The surface this binder covers is mostly greasy helix, rich in leucine with a valine among them. It is bordered by polar glutamines and by a strand patch that carries a lysine. The target is an ArsR family transcriptional regulator from Bacteria, a family of DNA-binding proteins, and the binder is a nanobody. Nothing here was measured on a bench: the structures and the effects on binding are all computed predictions. Residues are numbered sequentially along each chain shown, not by an antibody scheme.

Target sequence: MTEIAHHALHFVARHPGCRLEQLLQHLARAGPERLGQALVELQQRGVLQIWKLTRCAGRMEQVCFLATGSSSPQSMH

Starting nanobody: QVQLVETGGGLVQAGGSLRLSCAASGSTSSVLVMGWFRQAPGKEREFVATILINFGVTYYADSVKGRFTISRDNGKNMVYLQMHSLKPEDTAIYYCAANEGLKPFKAEYYDYWGQGTQVTVSS

Predicted structure:
């Protein structure tokens, strides 16, 4: 697992549901190519999820979660 | 809403070249991935090439590596597929597609699709 991938997982673990923009800004020093590759890799491995959420008034946001085994984001809270 | 319009398809002899263009319009700021899929008669739609918007990362199907190049302009609304060394098996309808989830490899991940442009490679 690359250093960038590790930092991305760490950030999302501390900030579940963070906006994708926040994650990208936090990791901007990595450079866009390495960051993009790491995020695709994490999603391919099933550990990172990026969701498109529709908020009030129909605004769309892209938010990040870590996958937790067979748990689903609609699990009971 | 994102609208995608392909141009540049046509008839070309084997060994020839074509350049496909895809113009994106509408609410494009949330688009993270644009790419190309193709569908030959009697076959399922298959992944060809993709580019991660603002990341500079590209991916290619093994069947087109070294022959096709995906790129985009600095305005971020145009994506190109440069095709070289075309073979009859490249004959298909080529579709431009876009998604907002940073997932490049499967057609089911793509939210927006163009109408397709026919590429025919004669032997």

In the starting model, the binder's CDR2 covered the helices. Its Phe55 sat among the target's Leu24, Pro32, Leu35 and Gly36, with Leu52, Val57 and Tyr59 alongside. CDR3 crossed to the strands, where Glu100 formed a salt bridge with the target's Lys52 and Leu102 packed against Leu39 and Ile50. CDR1 added Ser30 and Leu32 at the edge. This design was the first incumbent.

## Candidate 1: S30E and L32Q

Both swaps fell in CDR1. Ser30 made a backbone hydrogen bond to the target's Gln62, while Leu32 packed against the target's Leu20 and Gln62. In this binder, the pair was predicted to reduce binding by a large margin, so the incumbent stayed. The model found no reliable placement for either new side chain. A likely reason is that glutamine, being polar, was a poor replacement for leucine beside Leu20, though the two swaps were not separated.

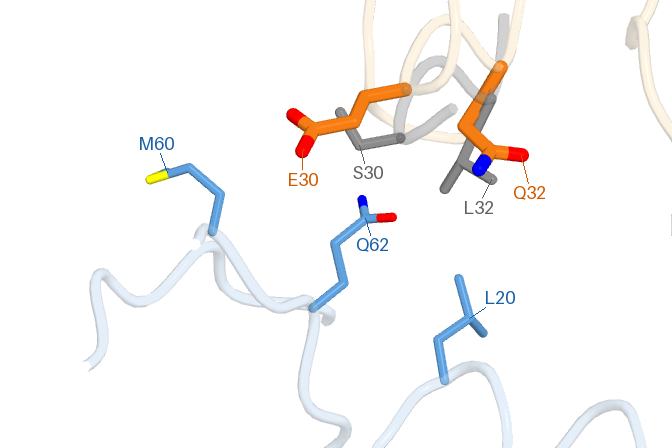
Close-up of S30E and L32Q, with the old side chains gray, the new ones orange and the target's Leu20, Met60 and Gln62 blue. Throughout, dashed lines are the polar contacts of just the one model drawn; the text follows the consensus of the predictions, so the two can differ.

## Candidate 2: Y59P and G101P

Tyr59 in CDR2 packed against the target's Val40. Gly101 in CDR3 only grazed the target's Gln43 and Ile50. After both swaps, the binder was predicted to hold on to the target far more loosely than the incumbent did, and neither was kept. No trustworthy pose emerged. Proline is rigid and lacks tyrosine's aromatic ring, which may have hurt, but the pair leaves the blame undivided.

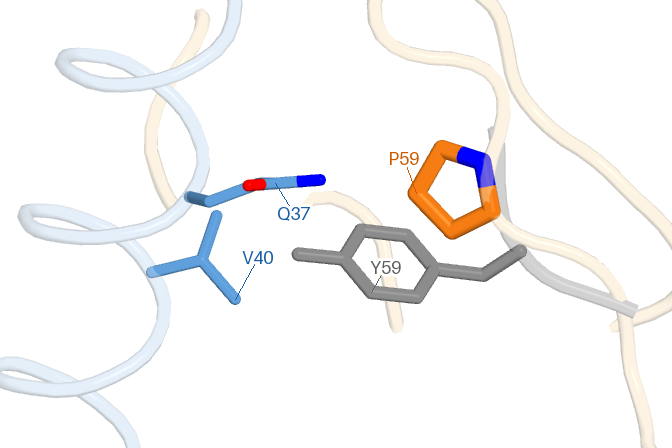
Close-up of Y59P near the target's Gln37 and Val40.

## Candidate 3: K106R

Lys106 in CDR3 had no steady contact with the target. In the model, K106R rendered the binder no more or less sticky toward the target, and the incumbent was retained. Arg106 made no steady contact either. The swap also kept the positive charge, so little had changed that the target could feel.

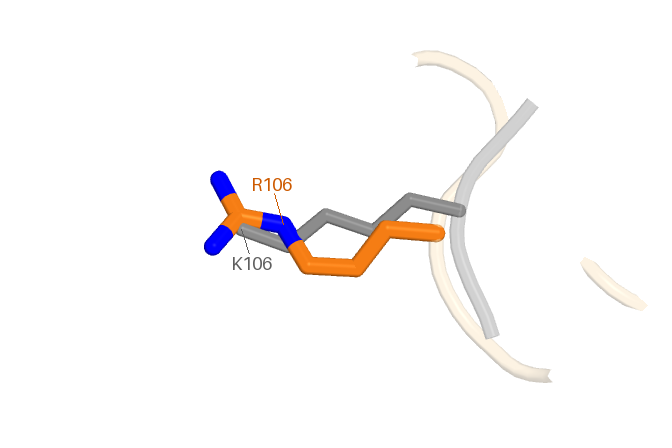
Close-up of K106R, where no target residue is close enough to be drawn.

## Candidate 4: L32F and K103L

Leu32 again gave up its place against the target's Leu20 and Gln62, this time to phenylalanine. Lys103 in CDR3, which packed against the target's Gln43, became leucine. With both swaps made, binding was predicted to be badly compromised, and the incumbent stood. Neither new residue had a dependable position. Phenylalanine is greasy like leucine but larger, so size may have been the trouble at 32; losing the lysine's charge may equally have mattered.

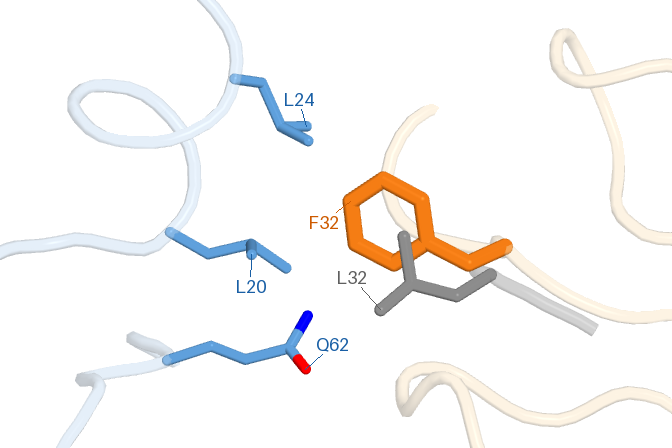
Close-up of L32F near the target's Leu20, Leu24 and Gln62.

## Candidate 5: G56R and E100N

Gly56 in CDR2 just brushed the target's Glu33. Glu100 in CDR3 packed against the target's Lys52, formed a salt bridge with it, and made a backbone hydrogen bond to Gln62. Carrying both swaps, the binder was predicted to be impaired in binding relative to the incumbent, which was kept. Arg56 touched Pro32 and Glu33 only lightly. Asn100 still packed against Lys52, but the salt bridge and the backbone bond were gone. Leu32 lost its listed contacts, and Leu102 lost Ile50. Asparagine has no charge to pair with lysine, a probable part of the loss.

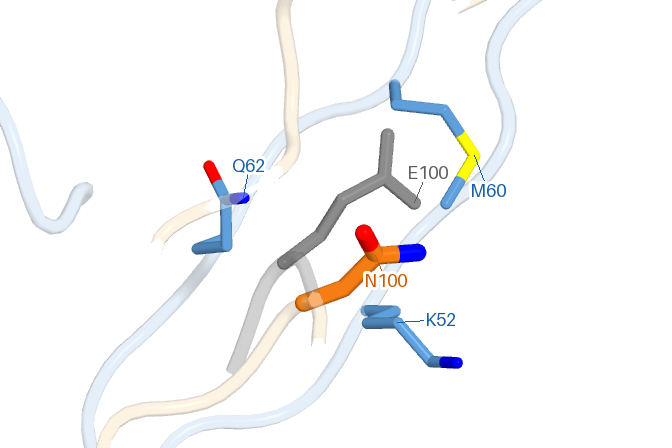
Close-up of E100N near the target's Lys52, Met60 and Gln62.

## Candidate 6: V57G and L102I

Val57 in CDR2 packed against the target's Glu33, Gly36 and Gln37. Leu102 in CDR3 packed against Leu39 and Ile50 and made a backbone hydrogen bond to Gln43. Bearing the two substitutions, the binder was predicted to bind the target much less strongly, and the incumbent remained. The pose could not be trusted at either site. Glycine has no side chain with which to replace valine's contacts, which probably contributed; the share owed to isoleucine is unknown.

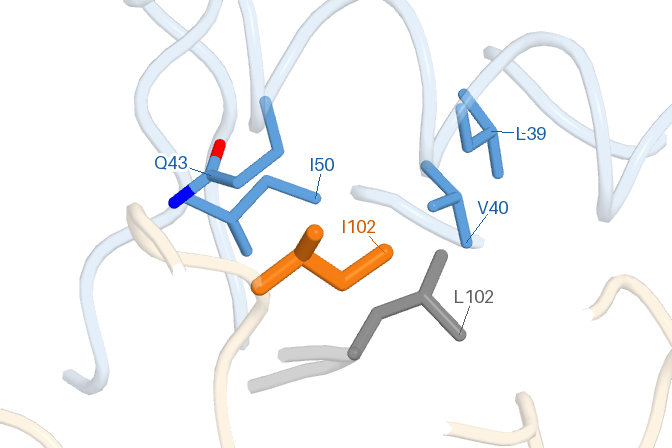
Close-up of L102I near the target's Leu39, Val40, Gln43 and Ile50.

## Candidate 7: L52E and D111E

Leu52 in CDR2 packed against the target's Gly36 and Val40. Asp111, late in CDR3, had no steady contact. In this binder, the pair was predicted to reduce binding severely, and neither swap went forward. The model gave no firm position for either glutamate. Placing a negative charge beside Val40 is the more plausible cause, since D111E kept its charge and began without a contact.

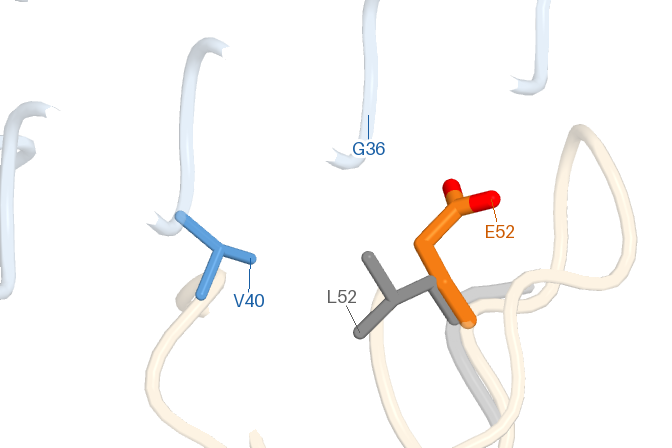
Close-up of L52E, laid onto the earlier design's pose, near the target's Gly36 and Val40.

## Candidate 8: L102Y and K103L

Leu102 sat against the target's Leu39 and Ile50, with its backbone bonded to Gln43, and its neighbor Lys103 packed against that same glutamine. After the two swaps, the binder was predicted to hold the target far more loosely than the incumbent did, so the incumbent was unchanged. No convincing pose was found. Tyrosine brings a polar hydroxyl to a greasy site, which may have been costly, but K103L came with it.

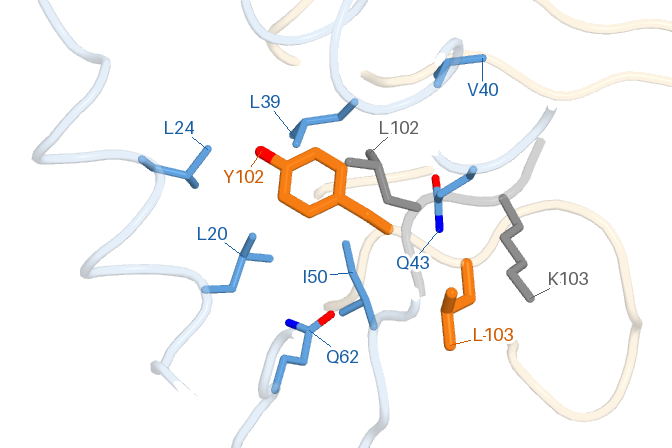
Close-up of L102Y and K103L near the target's Leu20, Leu24, Leu39, Val40, Gln43, Ile50 and Gln62.

## Candidate 9: S30N and P104I

Ser30 offered its backbone hydrogen bond to the target's Gln62, and Pro104 in CDR3 packed against Val40. In the model, the paired swaps rendered the binder less sticky toward the target, and the incumbent was kept. Asn30 held the backbone bond and also packed against Gln62, while Ile104 now merely skimmed Val40. Leu102 gained Gln43, but Leu32 lost Gln62 and Phe55 lost a backbone bond to Glu33. The weakened contact at 104 may explain part of the drop.

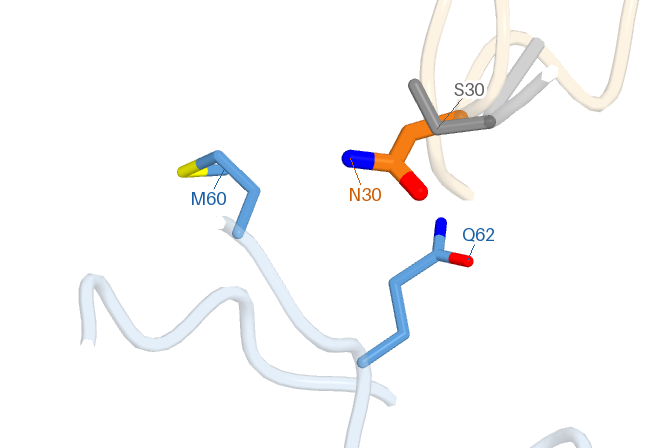
Close-up of S30N near the target's Met60 and Gln62.

## Candidate 10: S30V and P104N

The same two positions changed again: Ser30, with its backbone bond to the target's Gln62, and Pro104, packed against Val40. With S30V and P104N made, binding was predicted to be heavily compromised, and the incumbent held its place. Neither replacement settled into a credible position. Asparagine is polar and so a doubtful partner for Val40, though valine at 30 cannot be cleared.

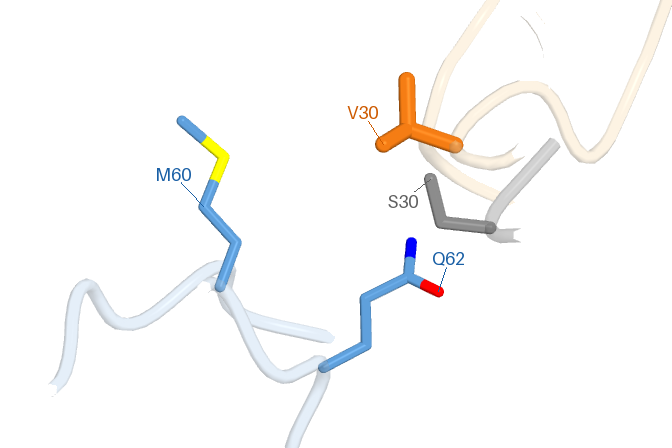
Close-up of S30V near the target's Met60 and Gln62.

## Candidate 11: Y59M and E100G

Tyr59 packed against the target's Val40. Glu100 held Lys52 through packing and a salt bridge, and had a backbone bond to Gln62. Carrying both swaps, the binder was predicted to be greatly impaired in binding relative to the incumbent, which stayed. The model could not place the new residues with confidence. Glycine removes the charge that paired with Lys52, a likely contributor alongside the untested share of Y59M.

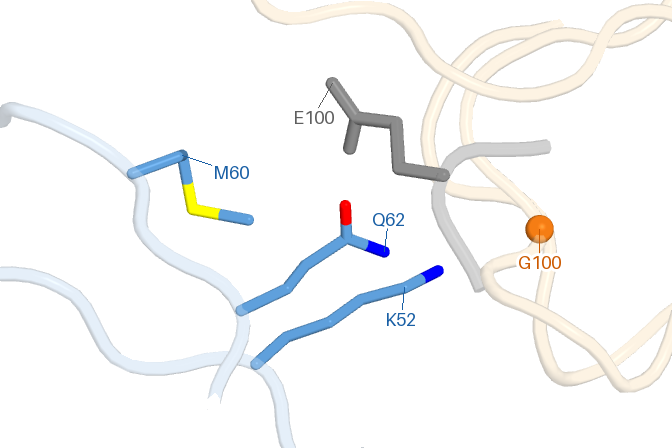
Close-up of E100G near the target's Lys52, Met60 and Gln62.

## Candidate 12: N54I and L102F

Asn54 in CDR2 lightly touched the target's Pro32. Leu102 packed against Leu39 and Ile50 and had its backbone bond to Gln43. Bearing both substitutions, the binder was predicted to bind the target more strongly, and it became the new incumbent, with Ile54 and Phe102 carried forward. Phe102 kept the old contacts and added Leu20, Val40 and Gln43. Ile54 only grazed Leu24. Phe55 gained Leu39 but lost its backbone bond to Glu33; Leu32 lost Gln62, and Val57 lost Gln37. The larger, wholly greasy ring at 102 probably helped, though N54I was not tested apart.

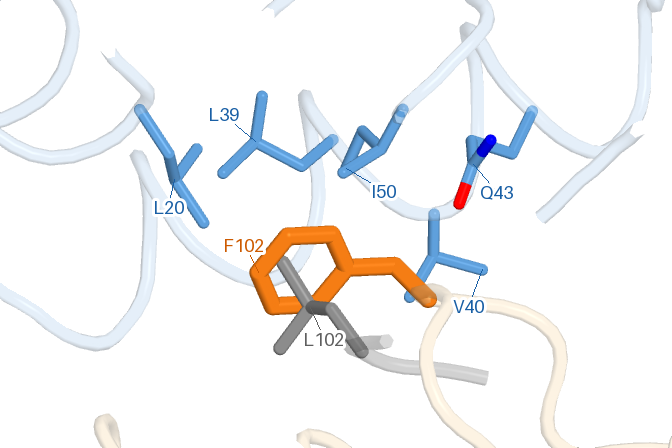
Close-up of L102F near the target's Leu20, Leu39, Val40, Gln43 and Ile50.

## Candidate 13: Y109D

Tyr109, late in CDR3, had no steady contact with the target. In this binder, Y109D was predicted to improve binding, and it joined Ile54 and Phe102 in the incumbent. Asp109 touched nothing steadily itself, but the nearby Asp111 gained a hydrogen bond to the target's His77. The benefit may therefore have been indirect; the contacts do not settle it.

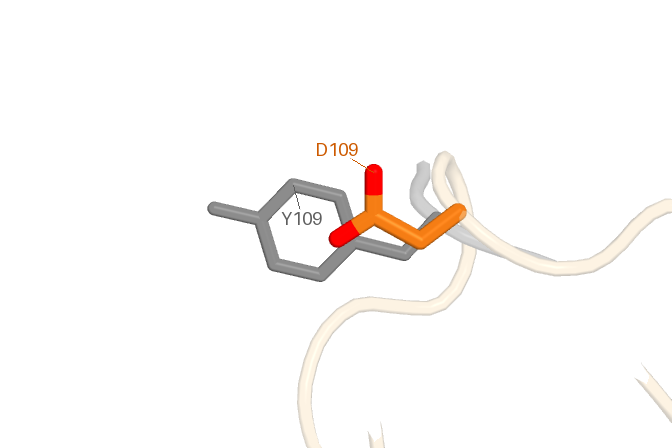
Close-up of Y109D, where no target residue is close enough to be drawn.

## Candidate 14: G101K and Y112F

Gly101 grazed the target's Gln43 and His77, and Tyr112 brushed Lys52. After both swaps, the binder was predicted to hold on far more loosely than the incumbent did, and neither was adopted. The whole pose shifted. Lys101 still only skimmed Gln43, Phe112 had no steady contact, and Asp111 lost its bond to His77. A long, charged side chain in place of glycine may have disturbed the loop.

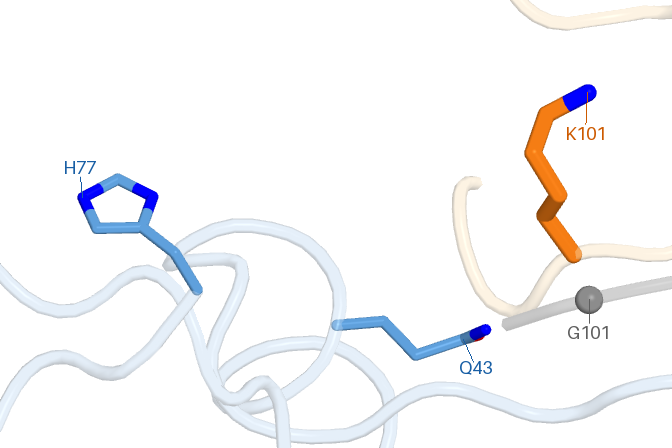
Close-up of G101K near the target's Gln43 and His77.

## Candidate 15: F55R

Phe55 in CDR2 packed against the target's Leu24, Pro32, Leu35, Gly36 and Leu39. In the model, this single swap rendered the binder far less sticky toward the target, and the incumbent stayed. Arg55 had no dependable pose. A positive charge among so many greasy neighbors is the likely fault, and here no second edit shares the blame.

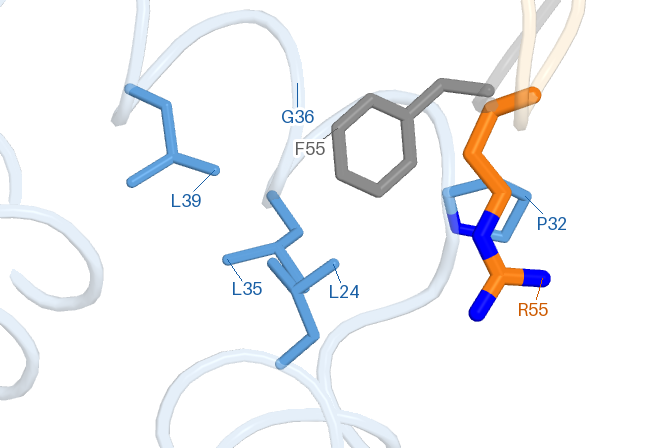
Close-up of F55R, laid onto the earlier design's pose, near the target's Leu24, Pro32, Leu35, Gly36 and Leu39.

## Candidate 16: K103T

Lys103 packed against the target's Gln43. With K103T made on its own, binding was predicted to be compromised, and the lysine was kept. Thr103 still packed against Gln43, but Asp111 lost its hydrogen bond to His77. Threonine is shorter and uncharged, which may account for the loss.

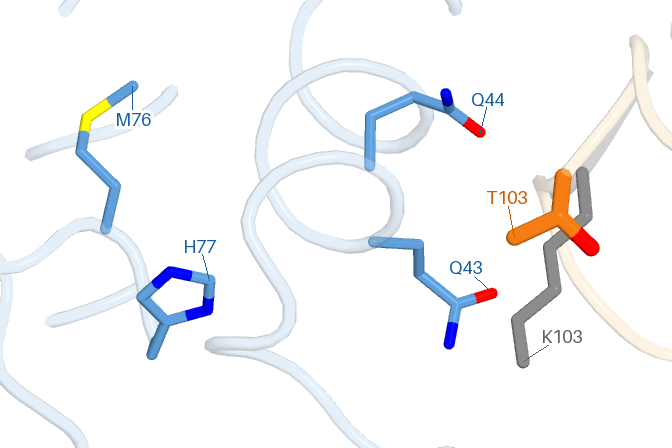
Close-up of K103T near the target's Gln43, Gln44, Met76 and His77.

## Candidate 17: G101R

Gly101 lightly touched the target's Gln43 and His77. Carrying G101R alone, the binder was predicted to be severely impaired in binding relative to the incumbent, which was retained. Arg101 found no reliable placement. As with lysine here, a bulky charged side chain seems ill suited to the glycine's position.

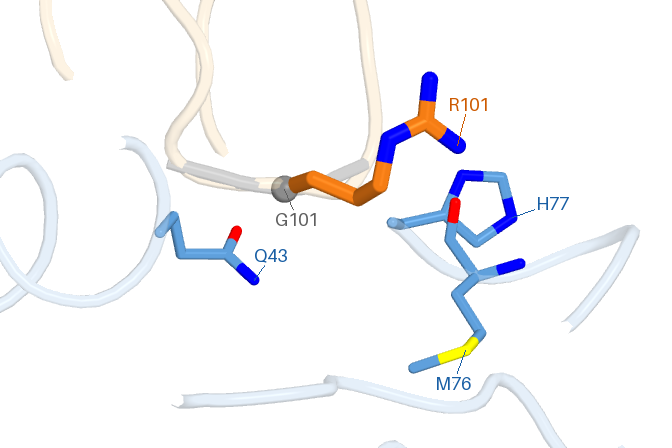
Close-up of G101R, laid onto the earlier design's pose, near the target's Gln43, Met76 and His77.

## Candidate 18: I54M

Ile54, carried in from an earlier swap, barely reached the target's Leu24. Bearing I54M, the binder was predicted to bind the target with essentially unchanged strength, so the incumbent kept its isoleucine. Met54 packed more fully against Leu24, while Asp111 lost its bond to His77. The gain and the loss may have offset each other.

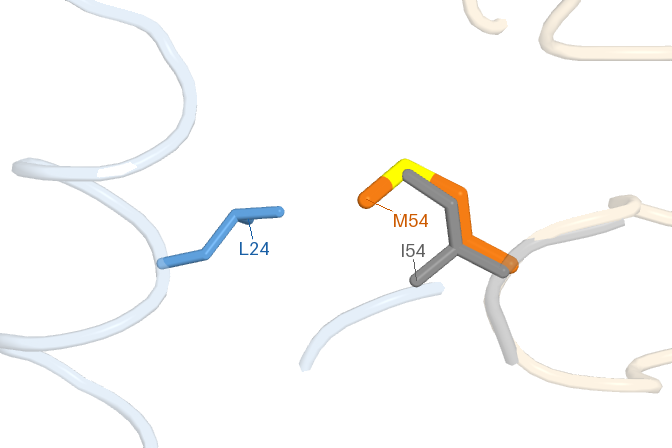
Close-up of I54M near the target's Leu24.

## The final design

The last incumbent was the best design overall. It carried N54I, L102F and Y109D, and was predicted to bind far more strongly than the starting nanobody.

Final nanobody: QVQLVETGGGLVQAGGSLRLSCAASGSTSSVLVMGWFRQAPGKEREFVATILIIFGVTYYADSVKGRFTISRDNGKNMVYLQMHSLKPEDTAIYYCAANEGFKPFKAEDYDYWGQGTQVTVSS

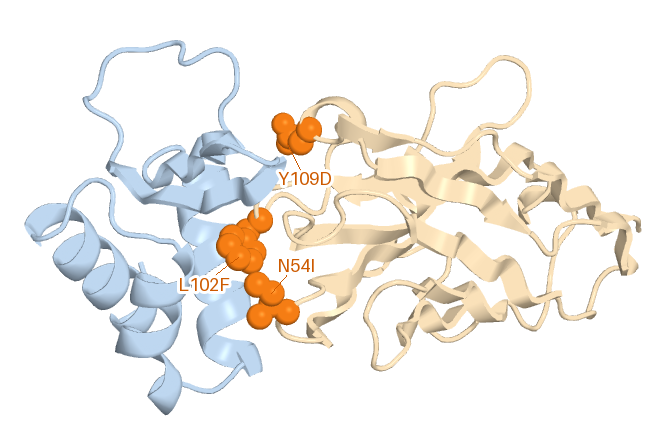
The whole final complex, with the target pale blue, the binder pale orange and the side chains that differ from the start shown as orange spheres.

## What this target wants from a binder

The predictions favor a greasy center. Position 55 needs a large nonpolar side chain such as phenylalanine to cover the target's Leu24, Leu35 and Leu39; arginine alone was enough to spoil it. Position 102 favors phenylalanine, which reaches Leu20, Leu39, Val40 and Ile50, while isoleucine and tyrosine fared badly, each in company with another swap. Leucines at 32 and 52, valine at 57, tyrosine at 59 and proline at 104 are best left alone, although their replacements were only ever tried in pairs.

Around that center, the predictions favor glutamate at 100 to pair with the target's Lys52, and lysine at 103 beside Gln43. Glycine should stay at 101, where lysine, arginine and proline all did poorly, arginine even by itself. Serine at 30 is the safe choice, again on paired evidence. Position 54 tolerates isoleucine or methionine, and aspartate at 109 helps without touching the target. The hydrogen bond from Asp111 to His77 looks useful but not decisive, since I54M lost it at no predicted cost. Above all, avoid putting charge into the leucine-rich patch.